Side-chain changes in a minibinder against a potential acrAB operon repressor

The target is a potential acrAB operon repressor from Pseudomonadota, with the sequence: MSGLRKERRDVARHRGAILDAASHVFAEQGVHVSLDAVVEAAGVGRATLYRHFPDRAALLLALFEREMAAVSRASVDVEPGQALFSMIAQSGRAAREAPALADAWRAVAADHPQLQERQREFVRLFEAPLAAALSEGAVRPDLKISDVLAVIRMVIAASRQEDADEDQTASRVLDLVLKGILRRDQ

The starting design is a minibinder of 65 residues: MISGLSLEELLDALKSSDSPGLRILRDALESFYRYVKRNGDDDDSSDFSRAVDIAKEVFEADLDQ

Modelled complex:
């Protein structure tokens, strides 16, 4: 293995460790996350962390991109007309794993146009799945992207409840809403 | 008529329901509402208004059962 490949693997390993630690720290501290808390939790050098993530916005962007990829992957090996539902459910699971992250994102994104644009890109991920669901008759014909956003927001809000007995709260909200909105006249 | 309910009236009606699903829906709406009040911009308020409309439709569908 060449020294360049070893360096690339070391950088990727450090980035992964930083993001894992950050996800945990955001879950505990929310909008009050400090990069120094992430340095401590990740077990990497302070210079190494700041080289990857010069500020909280950079860290939040990387965490958000990881979640966007997970939502996109939820459509893999799923029939196109069913991808919408899998992607919404994944959004709820992501929110349950890091309930304070959405609050931290919103607090920082207000002053960061790049984060606002990335959030708009997240919304656009659902356009093709919605079109497929409409085309295949999997949802009622008047459903719009704004409805999908509202459903996602409800699923996320439900998933932020910290009741130990509510392991499947996001799935329950999704089932209820889908039965009430997506299939009312079927 | 569910469509004419204010937010407070809707939340009260959902709270009083015998349906466990409707109580979960109320909790989700309340959590979303608190987020919007604390952090909300115009987009958040619009998404919340849409969620309220959806919840009313779900409630109406449940009553028709």
């Amino acid at each position: 293995m060449s020294g360049l490949r070893k360096e690339r693997r070391d950088v990727a390993r450090h980035r992964g460790a930083i993001l894992d630690a950050a996800s945990h720290v955001f879950a505990e501290q929310g909008v009050h996350v400090s990069l120094d808390a992430v340095v401590e939790a990740a077990g990497v050098g302070r210079a190494t962390l700041y080289r990857h993530f010069p500020d909280r916005a950079a860290l939040l962007l990387a965490l958000f991109e990881r979640e966007m990829a997970a939502v996109s992957r939820a459509s893999v090996d799923v029939e196109p007309g069913q991808a919408l539902f899998s992607m919404i459910a994944q959004s709820g699971r992501a929110a349950r794993e890091a309930p304070a992250l959405a609050d931290a994102w919103r607090a920082v994104a207000a002053d960061h146009p790049q984060l606002q644009e990335r959030q708009r890109e997240f919304v656009r991920l659902f356009e093709a799945p919605l079109a497929a669901a409409l085309s295949e008759g999997a949802v009622r014909p008047d459903l719009k992207i704004s409805d999908v956003l509202a459903v996602i927001r409800m699923v996320i809000a439900a998933s932020r409840q910290e009741d130990a007995d509510e392991d499947q709260t996001a799935s329950r909200v999704l089932d209820l809403v889908l039965k009430g909105i997506l299939r009312r006249d079927q | 008529m569910i469509s004419g309910l204010s937010l407070e009236e809707l939340l009260d009606a959902l709270k009083s329901s015998d349906s466990p699903g409707l109580r979960i829906l109320r909790d989700a709406l309340e959590s979303f509402y608190r987020y919007v009040k604390r952090n909300g911009d115009d987009d958040d308020s619009s998404d919340f208004s849409r969620a309220v409309d959806i919840a009313k439709e779900v409630f109406e569908a449940d009553l028709d059962q």

The site is mostly helical. It combines nonpolar target residues, including Leu149, Met154, Ala157, Ala158 and Leu176, with charged ones such as Arg106, Arg140, Asp147 and Arg153. The binder meets this surface with its second and third helices. All structures and effects on binding described here come from computational prediction, not from experiment. Each trial makes one change to the running best, which is at first the starting design.

The first trial makes D27P in the binder's second helix, and the variant ranks worse. Asp27 only grazes the target's Gln161, so there is little direct contact to lose, yet the proline variant cannot be placed reliably on the target. Proline lacks the backbone amide hydrogen that helps hold a helix together, which makes a disturbed helix the likely cause. Asp27 stays.

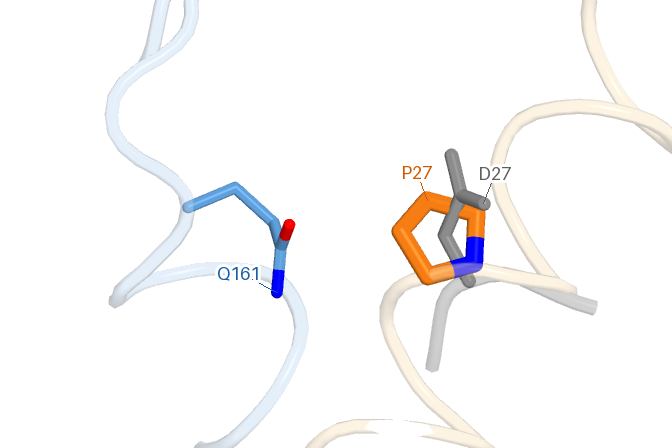
D27P beside the target's Gln161, with the old side chain in gray, the new one in orange and the target residue in blue. Here and below, any dashes link polar atoms that lie close in one sampled model; the discussion ignores those that don't recur across predictions.

I24A, in the same helix, is expected to give a stronger binder. Ile24 rests against the target's Arg172 and Val173, whereas alanine keeps only a faint touch on Val173. Elsewhere, the binder's Ala28 gains contact with the target's Ala157. Removing bulk may let the helix settle more closely a turn further along. The change is carried forward.

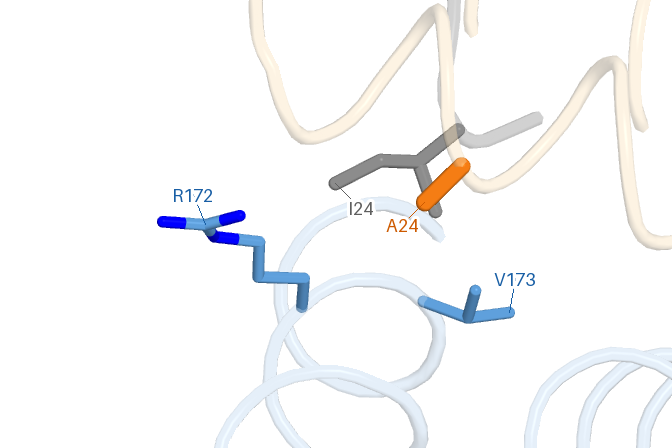
I24A with the target's Arg172 and Val173.

A28S, also in the second helix, is predicted to be tolerated, ranking about level with the running best. Ala28 lies against the target's Ala157 and Ala158. Serine retains the Ala158 contact and trades the other for a hydrogen bond to the backbone of the target's Met154. The gain and the loss may roughly cancel, and alanine is retained.

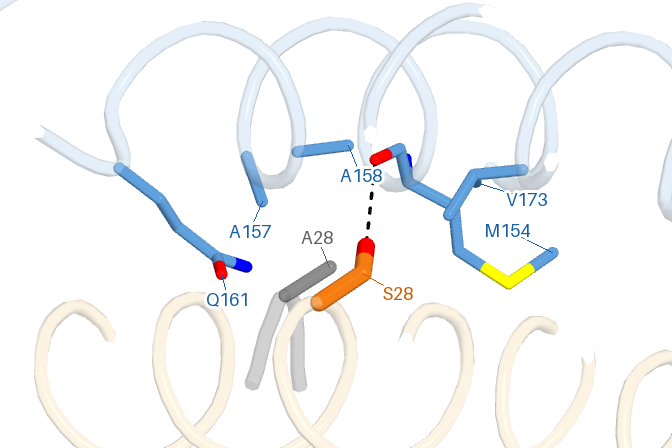
A28S among the target's Met154, Ala157, Ala158, Gln161 and Val173.

With R50V, in the third helix, computed binding goes down sharply. Arg50 lies along the target's Ser146 and Asp147, forming a hydrogen bond to the first and a salt bridge to the second. The valine variant has no dependable predicted arrangement on the target. A short nonpolar side chain can supply neither polar interaction, which probably contributes to the loss. The change is discarded.

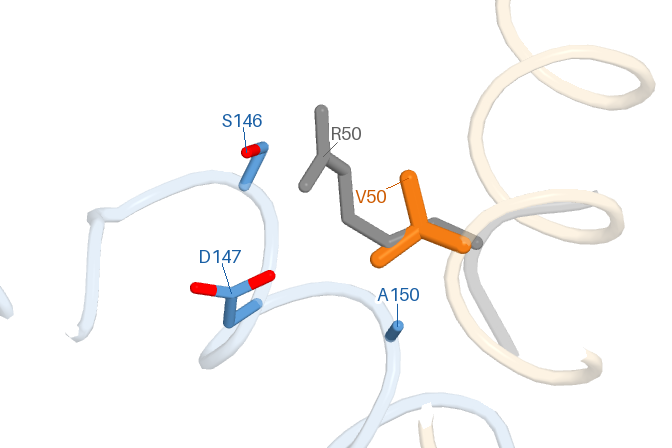
R50V near the target's Ser146, Asp147 and Ala150.

R50S, at the same position, is expected to give a weaker binder than the running best, though the drop is smaller than with valine. Serine forms hydrogen bonds to the target's Ser146 and Asp147 but loses the packing and the salt bridge of arginine. Together, the two trials suggest that polarity meets part of the need here, while length and positive charge meet more of it. Arg50 remains.

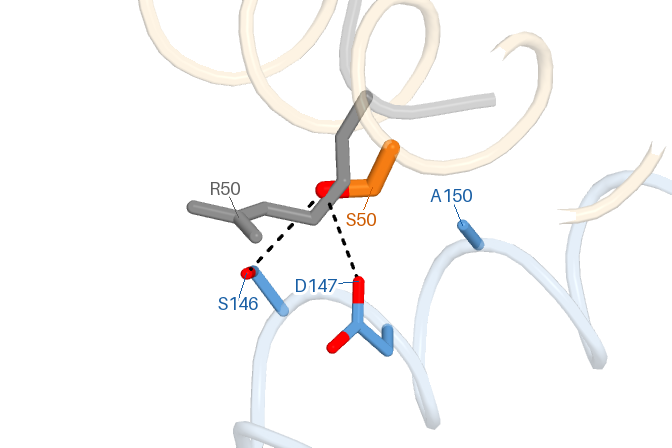
R50S with the target's Ser146, Asp147 and Ala150.

D47Y, a turn earlier in the third helix, is predicted to be damaging. Asp47 touches the target's Leu149 and Arg153 and forms a salt bridge with the latter. Tyrosine keeps only the Leu149 contact, and the binder's Arg50 loses both its hydrogen bond and its packing with the target's Ser146. The large ring may unsettle this neighbour without making up for the lost charge pair. The running best is unchanged.

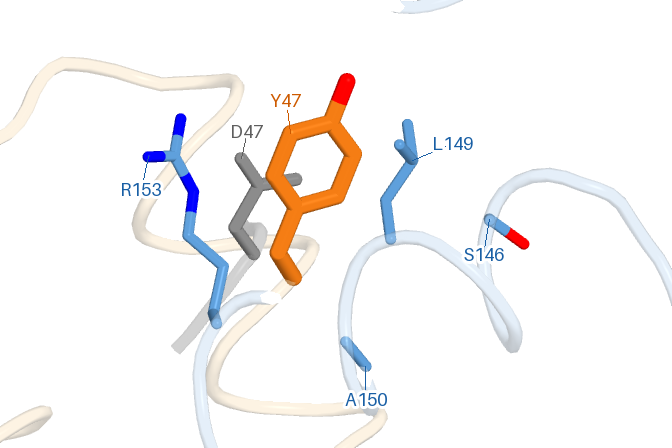
D47Y alongside the target's Ser146, Leu149, Ala150 and Arg153.

N39Y, in the second helix, is expected to enhance affinity. Asn39 has no consistent contact with the target, while tyrosine reaches the target's Arg106 and lies against it. Aromatic rings pair well with the flat, positively charged end of arginine, and an interaction of that kind could explain the gain. Tyr39 joins Ala24 in the running best.

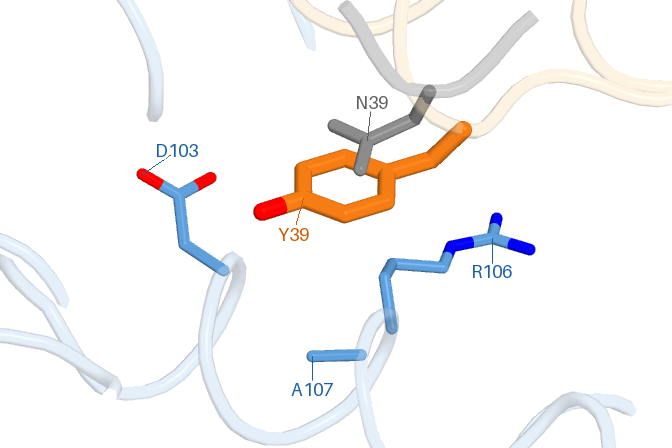
N39Y with the target's Asp103, Arg106 and Ala107.

A55S, in the third helix, leaves computed binding about the same. Ala55 makes no lasting contact with the target, and serine just brushes the target's Met154. Meanwhile the binder's Leu29 loses its contact with that methionine. The exchange appears to bring no net benefit and is not adopted.

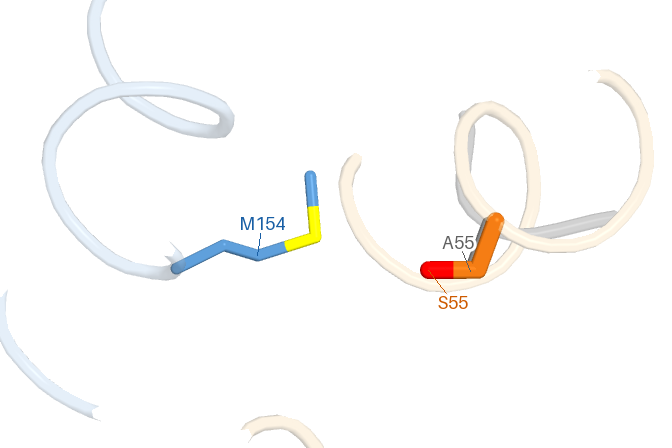
A55S next to the target's Met154.

V58W, further along the third helix, ranks far worse. Val58 sits against the target's Leu176, a compact pairing of aliphatic side chains, and with tryptophan the prediction no longer settles on a trustworthy complex. Since both valine and tryptophan are hydrophobic, the size of the indole ring is the more plausible problem. Valine is kept.

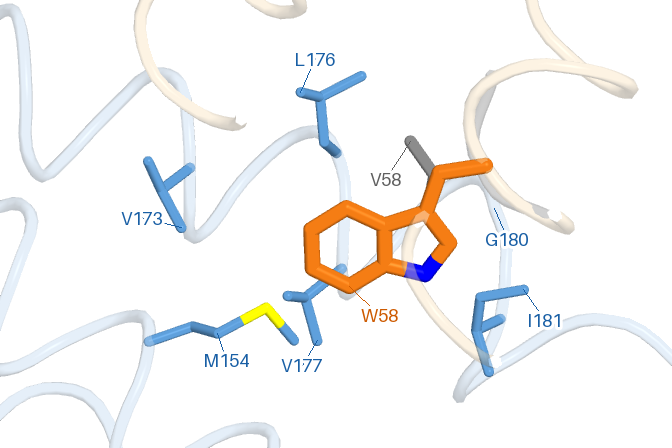
V58W among the target's Met154, Val173, Leu176, Val177, Gly180 and Ile181.

L29F, in the second helix, is expected to reduce affinity greatly. Leu29 contacts the target's Met154 in the running best, but the placement of the phenylalanine variant is too uncertain for its contacts to be read. A wider, more rigid ring may not fit where leucine meets the methionine. Leu29 stays.

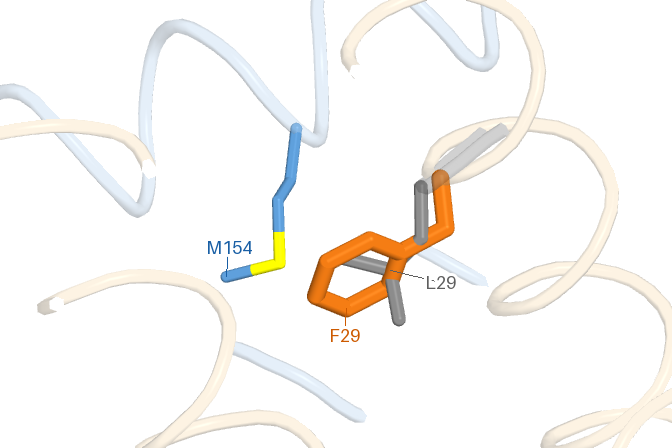
L29F near the target's Met154, with the variant overlaid on the earlier design's pose.

D47I, in the third helix, is predicted to be advantageous. The salt bridge from Asp47 to the target's Arg153 gives way to nonpolar contacts between isoleucine and the target's Leu149 and Ala150. The binder's Tyr35 also comes to rest against Arg153. Tyrosine and isoleucine both remove the charge at position 47, with opposite outcomes, so shape seems to decide: a compact aliphatic group may fit this patch well enough to repay the lost salt bridge, where a large ring does not. Ile47 enters the running best.

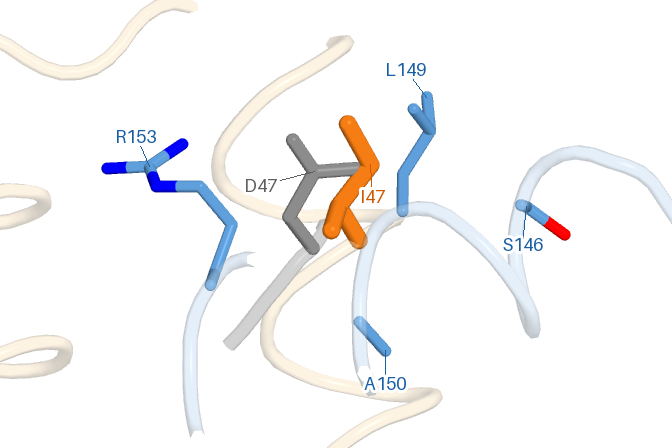
D47I with the target's Ser146, Leu149, Ala150 and Arg153.

A51V, one turn along, is expected to give a much weaker binder. Ala51 lies directly against the target's Met154, and no credible binding geometry emerges with valine. There is probably too little room between the chains for a branched side chain. Alanine is retained.

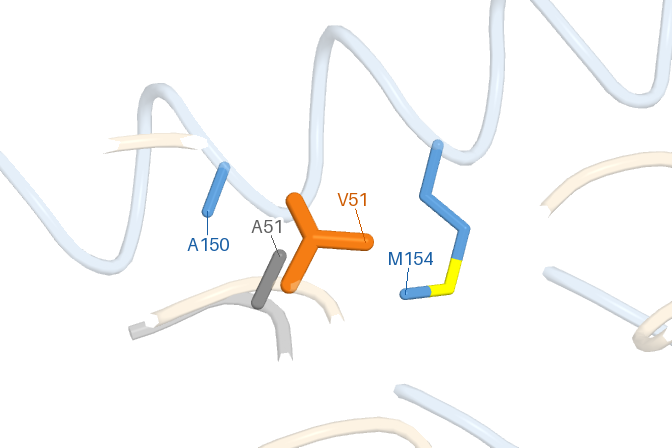
A51V beside the target's Ala150 and Met154.

E57L, in the third helix, ranks about the same as the running best. Glu57 forms a salt bridge with Arg140 in a loop of the target, whereas leucine only skims that residue and the target's Gly180. The contacts do not explain why the loss goes unpenalized, although salt bridges open to water often contribute little. Glu57 is kept.

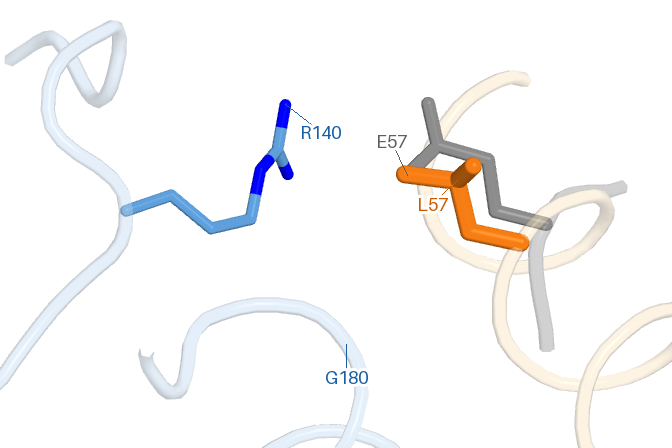
E57L with the target's Arg140 and Gly180.

Y39F, in the second helix, is predicted to be tolerated, with no clear gain or loss. Phenylalanine lies against the target's Arg106, as tyrosine does. This suggests that the earlier benefit at this position comes from the ring and that the hydroxyl is dispensable. The running best keeps tyrosine.

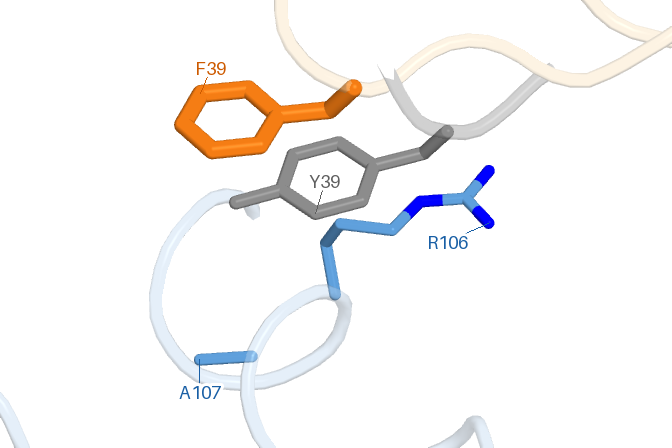
Y39F near the target's Arg106 and Ala107.

With A28N, in the second helix, computed binding goes down steeply. Ala28 fits against the target's Ala157 and Ala158, while the asparagine variant finds no well-defined position on the target. As serine is tolerated here, the site seems to accept a small polar group but not a larger amide. The change is discarded.

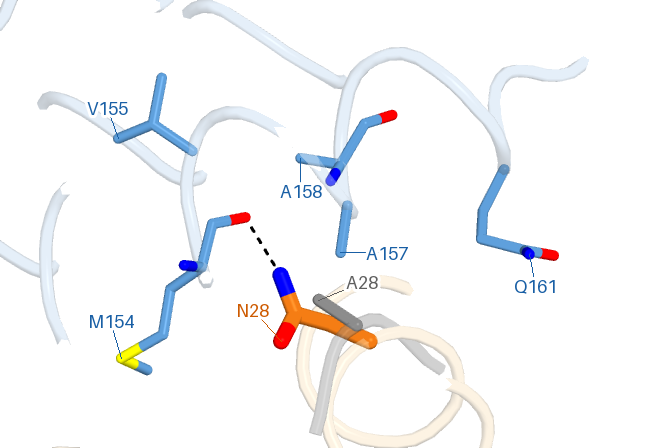
A28N among the target's Met154, Val155, Ala157, Ala158 and Gln161.

The best design overall carries I24A, N39Y and D47I. It ranks far better than the starting design, and its interface is predicted with confidence. Its sequence is: MISGLSLEELLDALKSSDSPGLRALRDALESFYRYVKRYGDDDDSSIFSRAVDIAKEVFEADLDQ

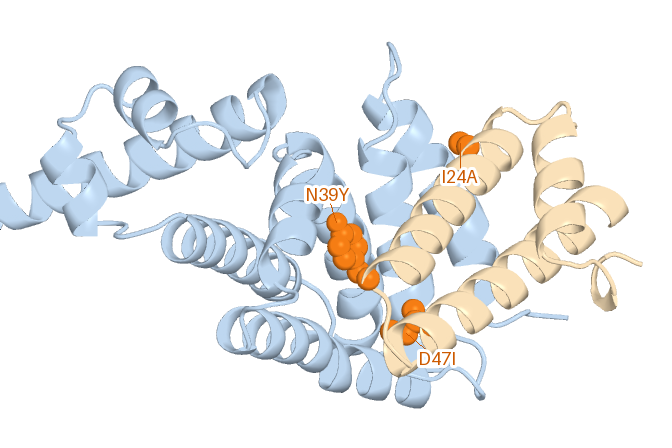
The whole final complex, with the target in pale blue, the binder in pale orange and the side chains that differ from the start as orange spheres.

Against this target, the predictions favor a closely fitted nonpolar core. The binder's Leu29, Ala51 and Ile54 gather around the target's Met154, while its Ala28 meets the target's Ala157 and Ala158 and its Val58 meets the target's Leu176. Small side chains are preferred at binder positions 24, 28 and 51, and moderately sized aliphatic ones at 29, 47 and 58.

Around that core, the predictions favor an aromatic ring at binder position 39, facing the target's Arg106, and arginine at 50, facing its Ser146 and Asp147. The binder's Phe32, Tyr35 and Asp44 all engage the target's Arg153, though, like Ile54, they are not varied in these trials. Charge pairs appear unequal in value, since those made from binder positions 47 and 57 can be given up, whereas both replacements of Arg50 rank worse. The changes to avoid in the binder are the loss of that arginine, proline at 27, tyrosine at 47, asparagine at 28, and added bulk at 29, 51 or 58.